# Tuning an antibody against Fasciola acyl-CoA-binding protein

The target is the acyl-CoA-binding protein (ACBP) of the liver fluke Fasciola. The site spans several helices and neighboring loops, mixing hydrophobic side chains with charged ones.

Target sequence: MFCLPSFLFIYSSVTYRAMTTIEEKFAEVAEEVKHLQKRPDNNELLQLYGLYKQATAGDNNTSQPVALRIEAKSKWDSWNSKKGMSKEQAMKEYVEFASSMKTKYGMESQK

Starting antibody Fv: VH: QVQLQESGPELVKPGASVKISCKASGYFFMAEFISWVKQSNGKSLEWIGIIFPLYGSTNYNQKFKGKATLTVDQASSTAYMQLNSLTSEDSAVYYCVRDDDDDGAVDYWGQGTTLTVSS VL: DIVLTQSPSSIYASLGERVTLTCKASQDIRNFLNWFQQKPGKSPKTLIYRSSNLADGVPSRFSGGGSGQDYSLTISSLEFEDIGIYYCLQDYQNPETFGGGTRLEIK

Computed backbone of the complex, before any changes:
Amino acid sequence: MFCLPSFLFIYSSVTYRAMTTIEEKFAEVAEEVKHLQKRPDNNELLQLYGLYKQATAGDNNTSQPVALRIEAKSKWDSWNSKKGMSKEQAMKEYVEFASSMKTKYGMESQK
Amino acid sequence: QVQLQESGPELVKPGASVKISCKASGYFFMAEFISWVKQSNGKSLEWIGIIFPLYGSTNYNQKFKGKATLTVDQASSTAYMQLNSLTSEDSAVYYCVRDDDDDGAVDYWGQGTTLTVSS
Amino acid sequence: DIVLTQSPSSIYASLGERVTLTCKASQDIRNFLNWFQQKPGKSPKTLIYRSSNLADGVPSRFSGGGSGQDYSLTISSLEFEDIGIYYCLQDYQNPETFGGGTRLEIK
Repeated sequence: MFCLPSFLFIYSSVTYRAMTTIEEKFAEVAEEVKHLQKRPDNNELLQLYGLYKQATAGDNNTSQPVALRIEAKSKWDSWNSKKGMSKEQAMKEYVEFASSMKTKYGMESQK
Repeated sequence: QVQLQESGPELVKPGASVKISCKASGYFFMAEFISWVKQSNGKSLEWIGIIFPLYGSTNYNQKFKGKATLTVDQASSTAYMQLNSLTSEDSAVYYCVRDDDDDGAVDYWGQGTTLTVSS
Repeated sequence: DIVLTQSPSSIYASLGERVTLTCKASQDIRNFLNWFQQKPGKSPKTLIYRSSNLADGVPSRFSGGGSGQDYSLTISSLEFEDIGIYYCLQDYQNPETFGGGTRLEIK
């Protein structure tokens, strides 16, 4: 004997969306920015890089690039400018900036 | 969980061209250099060149200018090496390598792409 | 081009033995010297960068040293898993160049 009224207890007080931690949101937007409809300018890409490195590796303790890798100085500077920011704060700032990139450039119409 | 996944083995005729792909994952592709390395006879290693994906700028070993062309597709996080005018001397294993900054980076190597040029 | 000369070309050593490989550059390369291990049938793996820095996940029995033109890789106590070919690479100037390799075998 089946009790059908129990199916009418709607999920109104519970959502099926997973609760997002900052770590989960960070990983989500880091993937999404690969699929922007238009390429961000180089300064915007460097800001994404600097925040990403601070969020994942912490403070930049590396030497400045020289010789064959001198073109990496701009990315080194972007990461180095975040020195002292906690990984958690860098994740929050990455999420904010990456979300602004989604708004400014739009997402690809098909994924 | 940095990964560099190269395209599969190639068997081609002399005079042809081939384009080897290297799909990167687990890091910010545009900001890390990619180098390409040739290994002949399972021993000799030769550096072909390097590309910075953010700018698309390249530096080649002079020996490989005209032979190899390095490009990237930022949207797919994929680096490419095209080899032209193939001869039997181009038969080798080709690696893409994430060529990170000094002082704390770990280089990651692709699995290698075997190229066989035969008539 | 900067020439890297590795020696010896082959080593036959016992488990637990201390092993030293050398790499000599044709000019000063300012510690821009890297060491790689290639096991049979596998891609090379980075062991040491900037002459003496141990790459992540590499056992502490590996160490690198030297400066100027003369560099070395030491395995303090040889393990069975250390069989393979060891290469040095300079990334000081274009073109980057590799040494010819040192083959390490267990007696």

Numbering is sequential along each chain, rather than following an antibody scheme. Antibody residues are marked heavy or light; all others belong to the target. Structures and outcomes alike are computed, with each mutation's effect inferred from a predicted interface rather than measured.

## 1. Heavy D103Q and light E96W

Q: What happens when heavy D103Q in CDR-H3 and light E96W in CDR-L3 remove negative charges from the starting design?

A: The pair is predicted to be deleterious. Light E96 originally forms a salt bridge with target R69 and rests against L68, while heavy D103 only grazes T62. The mutant cannot be placed reliably on the target. Losing the salt bridge is a plausible cause, though the mutations are not tested separately. The starting design remains the current lead.

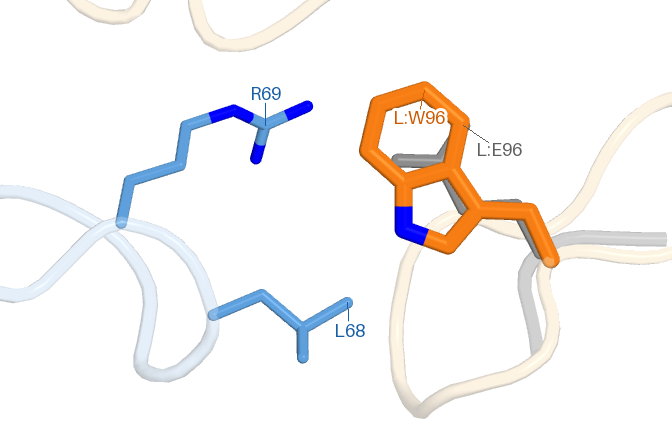
Light E96W near target L68 and R69, with the old side chain in gray, the new one in orange and target residues in blue. Only one of the repeated predictions is pictured each time, with dashes for its possible hydrogen bonds; the text counts only contacts that most of the models share.

## 2. Heavy E32W and F33Y

Q: How does CDR-H1 respond to the larger side chains of heavy E32W and heavy F33Y?

A: The change is predicted to be neutral, and is not kept. Heavy W32 gives up a salt bridge with target K75 to lie against Y49, Y52 and K53. Heavy Y33 keeps the phenylalanine's contact with R69, adds I70 and K75, and hydrogen-bonds to the A72 backbone. Heavy D100 gains salt bridges as heavy D101 loses its own, so gains and losses may cancel.

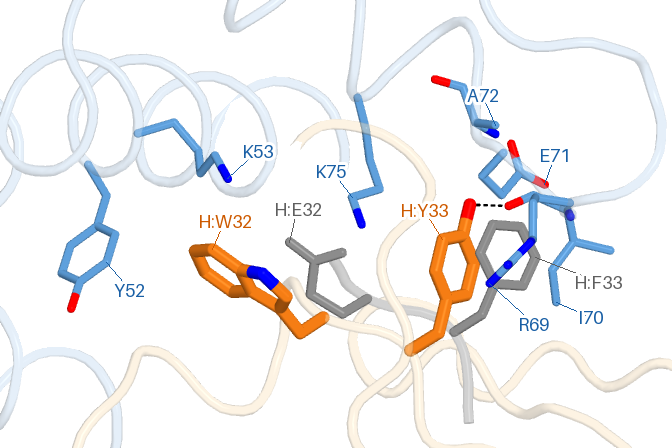
Heavy F33Y and E32W among target Y52, K53, R69, I70, A72 and K75.

## 3. Heavy L54H

Q: What does a polar ring do in CDR-H2, as in heavy L54H?

A: Predicted affinity is lower. The leucine nestles against target L45 and L46, and its backbone hydrogen-bonds to R39. Histidine yields no dependable pose, perhaps because it suits those nonpolar neighbors less well.

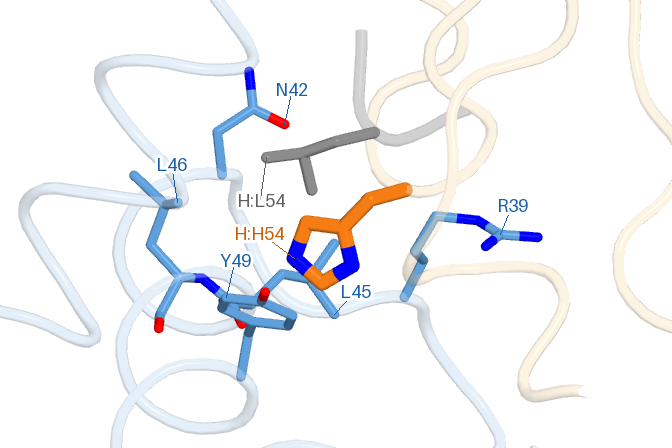
Heavy L54H beside target R39, N42, L45, L46 and Y49.

## 4. Heavy G26R and L54Q

Q: What about heavy L54Q, combined with heavy G26R in CDR-H1?

A: This mutant scores below the current lead, and its placement is uncertain. Heavy G26 has no consistent target contact to lose, whereas glutamine removes the leucine that meets L45 and L46. Both substitutions at heavy 54 fit a preference for a hydrophobic side chain, although the arginine may contribute here.

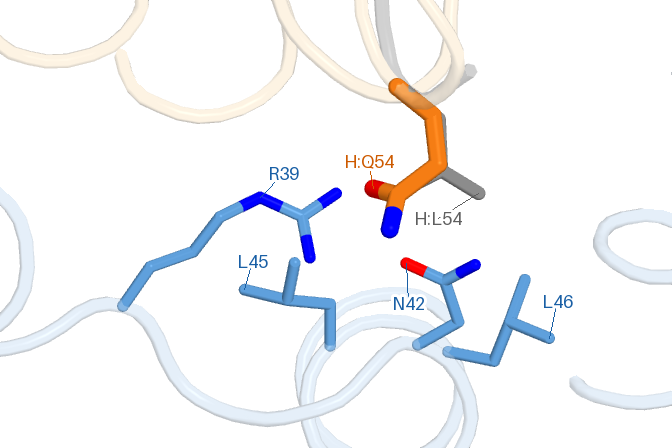
Heavy L54Q, laid onto the earlier design's pose, near target R39, N42, L45 and L46.

## 5. Heavy E32P and light F32Y

Q: How do heavy E32P in CDR-H1 and light F32Y in CDR-L1 fare together?

A: They are computed to be favorable, and the mutant becomes the current lead. Proline gives up the salt bridge to target K75 and only brushes it, while tyrosine sits against V66 as phenylalanine does. Elsewhere, heavy F28 gains Y52 and light Y92 gains V66, though heavy M30 leaves L45. Proline may stiffen its loop in a useful shape, but neither mutation can be credited alone.

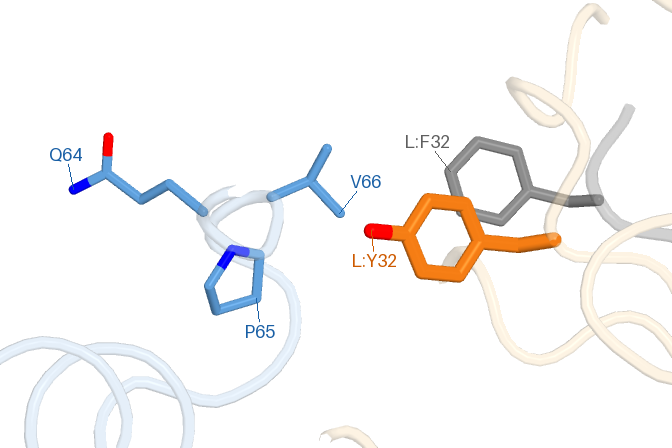
Light F32Y beside target Q64, P65 and V66.

## 6. Heavy A31F and light D91N

Q: What follows from heavy A31F in CDR-H1 with light D91N in CDR-L3?

A: Predicted affinity is higher, so both are carried forward. Heavy F31 preserves alanine's contact with target Y49 and its backbone hydrogen bond to K75, and also presses against L45 and K75 as the pose shifts. Light 91 makes only marginal contact before and after. The larger ring may cover hydrophobic surface beyond alanine's reach, though its effect is not isolated.

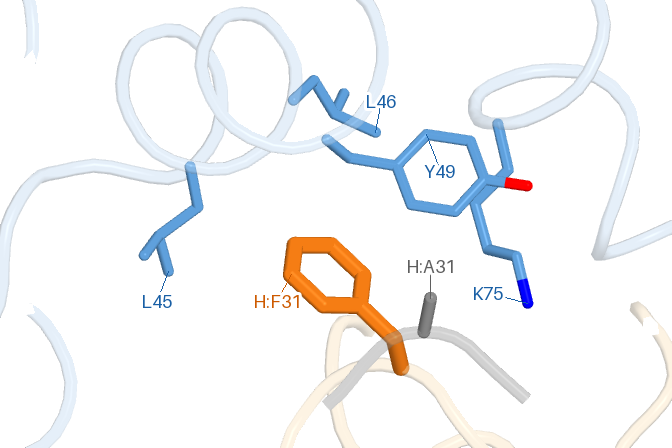
Heavy A31F among target L45, L46, Y49 and K75.

## 7. Heavy I50W and F52R

Q: What is the effect of heavy I50W and heavy F52R, both in CDR-H2?

A: The pair is predicted to be strongly deleterious. Heavy I50 only skims target R69, but heavy F52 lies against E71 and K75. With no reliable pose for the mutant, crowding by tryptophan and loss of the phenyl ring both remain possible causes.

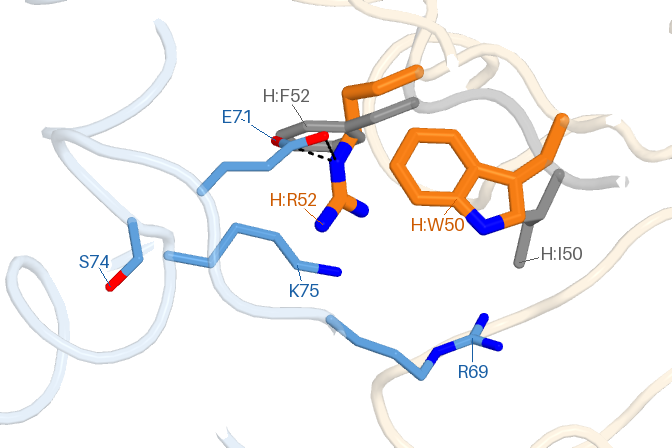
Heavy F52R and I50W near target R69, E71, S74 and K75.

## 8. Heavy F52R

Q: What does heavy F52R do by itself?

A: It scores far below the current lead, again without a trustworthy pose, so the tryptophan is not needed for a large loss. Arginine could in principle pair with target E71, but it also brings positive charge near K75. Phenylalanine probably fits the hydrocarbon portions of those charged side chains.

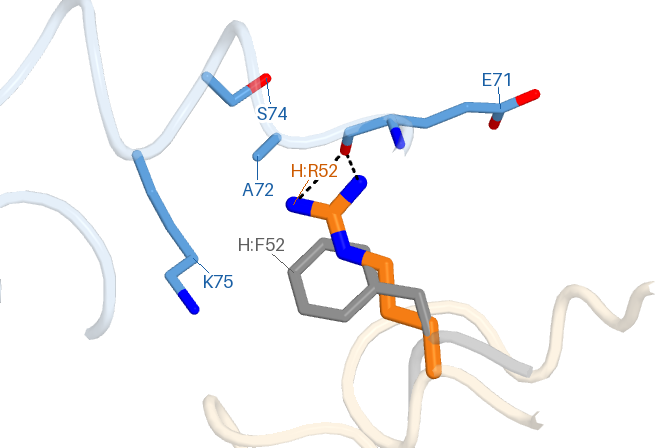
Heavy F52R near target E71, A72, S74 and K75.

## 9. Heavy D103M

Q: What happens when heavy D103M swaps an acid for a nonpolar side chain in CDR-H3?

A: The mutation is predicted to be highly beneficial and joins the current lead. Neither residue makes lasting contact with the target, so direct contacts do not explain the gain. The pose shifts: heavy F28 moves from L45 to A30 and Y52, and heavy M30 from R39 to K34. An indirect effect on the shape or charge of this acidic loop is possible.

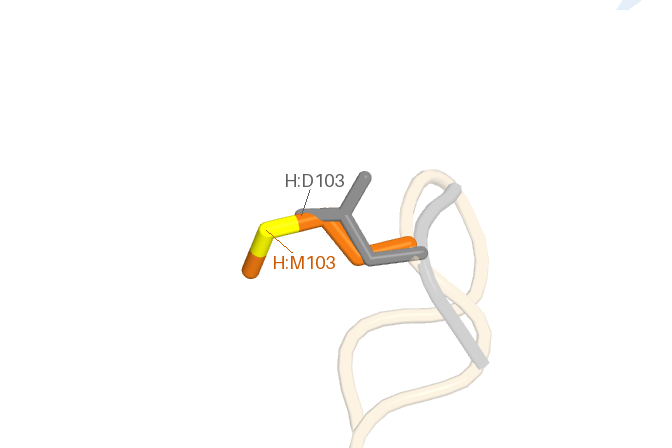
Heavy D103M, with the old binder laid onto the new pose and no target residue close enough to draw.

## 10. Light Q93M

Q: How does methionine fare in CDR-L3, as light Q93M?

A: It is computed to be very unfavorable. Glutamine rests on target L68, which methionine hardly reaches despite being more hydrophobic. The pose moves, and heavy F28 and M30 lose their contacts with A30, Y52 and K34, suggesting that the disturbance spreads across the interface.

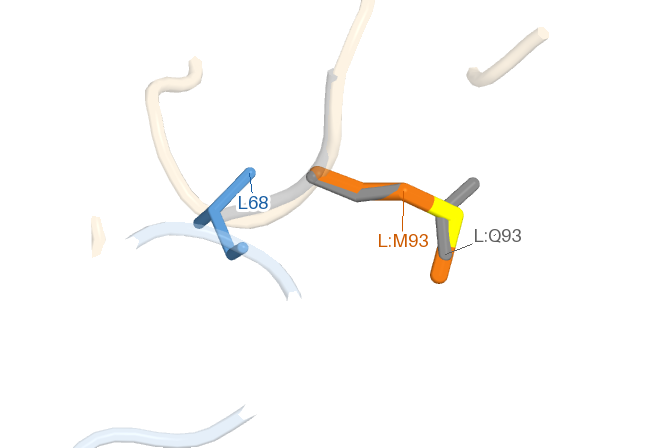
Light Q93M beside target L68, with the old binder laid onto the new pose.

## 11. Heavy F33S

Q: What comes of placing a small polar residue in CDR-H1 with heavy F33S?

A: Predicted affinity is much lower. The ring lies against target R69 and E71, whereas serine merely grazes K75. Heavy F52 and Y55 also lose some packing, so the ring may support the surrounding interface.

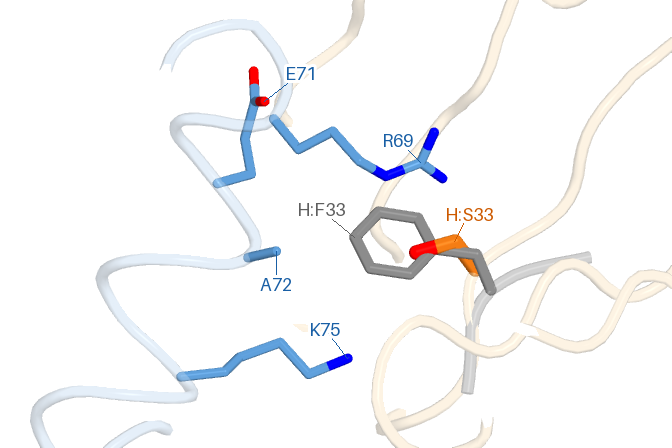
Heavy F33S near target R69, E71, A72 and K75.

## 12. Light R30Y

Q: What does light R30Y change in CDR-L1?

A: It scores about level with the current lead and is not adopted. Arginine and tyrosine both lean on target V66, suggesting that this contact does not depend on positive charge.

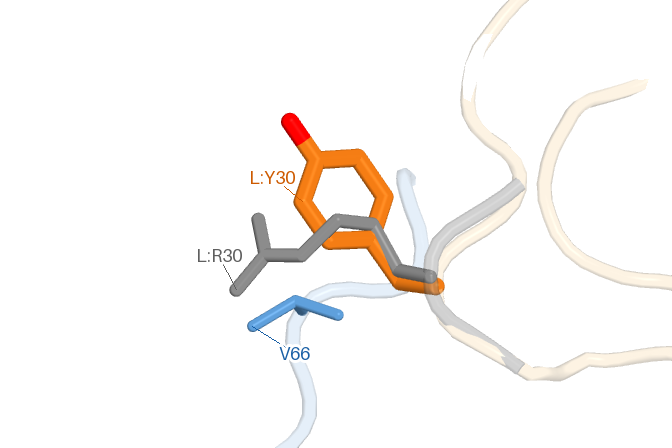
Light R30Y beside target V66.

## 13. Light R30S and E96L

Q: How does light R30S do alongside light E96L in CDR-L3?

A: This mutant scores far below the current lead. Serine lets go of target V66, and leucine cannot reproduce glutamate's salt bridge to R69. Either loss could matter, but this result and mutant 1 both fit a need for an acid at light 96.

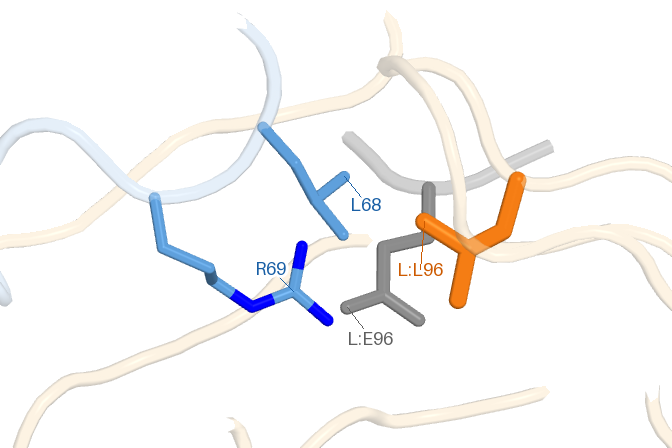
Light E96L near target L68 and R69.

## 14. Heavy Y27F and D99N

Q: What is the effect of heavy Y27F in CDR-H1 with heavy D99N in CDR-H3?

A: Together they are predicted to be strongly deleterious. Heavy 27 has no stable target contact either way. Asparagine resembles aspartate in shape but lacks its charge, and the salt bridge to target R69 disappears. Light Y92 also loses its hold on A67 and the L68 backbone. The missing charge is the likelier cause, though it is not tested alone.

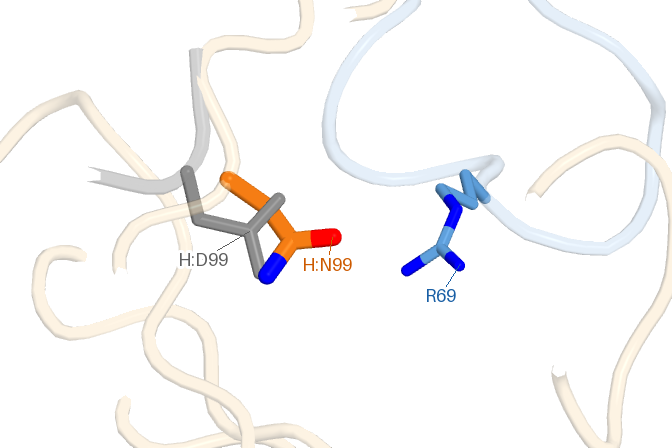
Heavy D99N beside target R69.

## 15. Heavy Y55T and S57D

Q: How does CDR-H2 respond to heavy Y55T and heavy S57D?

A: The combination is computed to be highly unfavorable. Tyrosine spans target N42, L45, L46 and E71, while threonine only brushes S74. Aspartate loses serine's hydrogen bond to E71 and may repel that acid. The pose shifts toward I70, and the new contacts there apparently do not compensate.

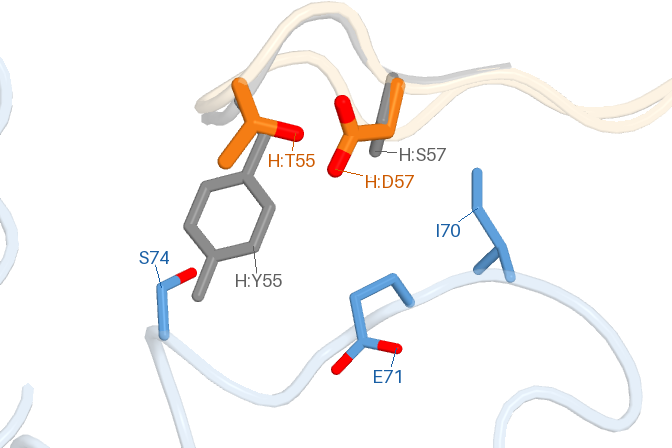
Heavy Y55T and S57D near target I70, E71 and S74, with the old binder laid onto the new pose.

## 16. Heavy F52M

Q: What does heavy F52M, a nonpolar exchange in CDR-H2, do?

A: Predicted affinity is far lower. Methionine keeps target K75 but trades E71 for I70, and heavy F33 and Y55 lose E71 too. Taken with the arginine result, this suggests that the flat ring matters beyond its hydrophobicity.

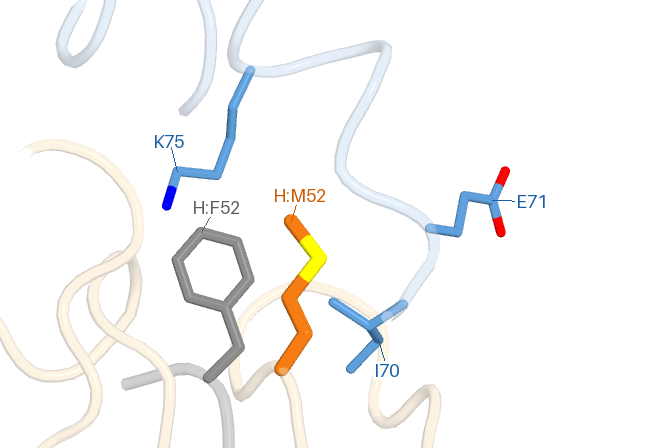
Heavy F52M near target I70, E71 and K75.

## What this target wants

The best design is mutant 9, which scores far above the start. It carries heavy A31F, E32P and D103M with light F32Y and D91N.

Final sequence: VH: QVQLQESGPELVKPGASVKISCKASGYFFMFPFISWVKQSNGKSLEWIGIIFPLYGSTNYNQKFKGKATLTVDQASSTAYMQLNSLTSEDSAVYYCVRDDDDMGAVDYWGQGTTLTVSS VL: DIVLTQSPSSIYASLGERVTLTCKASQDIRNYLNWFQQKPGKSPKTLIYRSSNLADGVPSRFSGGGSGQDYSLTISSLEFEDIGIYYCLQNYQNPETFGGGTRLEIK

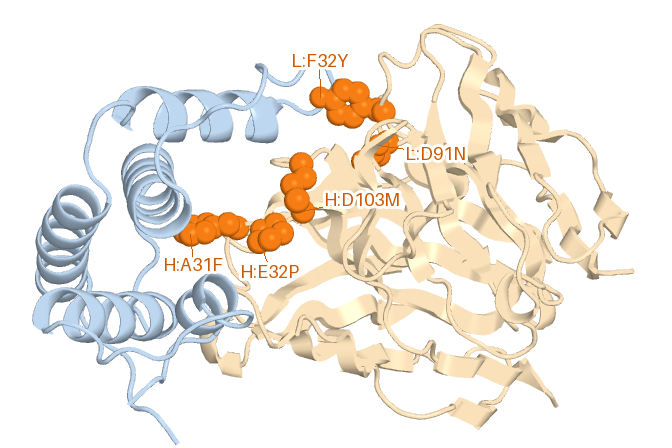
The whole final complex, with the target in pale blue, the binder in pale orange and side chains that differ from the start as orange spheres.

The predictions favor aromatic side chains across the heavy-chain interface: heavy F28 and F31 around target Y52, heavy F33 and F52 against E71, and heavy Y55 over L45 and L46, beside a hydrophobic heavy L54. Light Y32, Y92 and Q93 hold the target loop from V66 to L68, while light 30 accepts arginine or tyrosine.

They also favor acids in specific places. Heavy D99 and light E96 pair with target R69, heavy D101 with K75, and heavy D102 with K53. At heavy 103, which has no such partner, methionine is preferred to aspartate.

The changes to avoid, as modelled, are removing the rings at heavy 33 or 52, making heavy 54 polar, and placing methionine at light 93. Paired mutations also argue against neutralizing the partners of target R69, shrinking heavy 55, or putting an acid at heavy 57 beside target E71.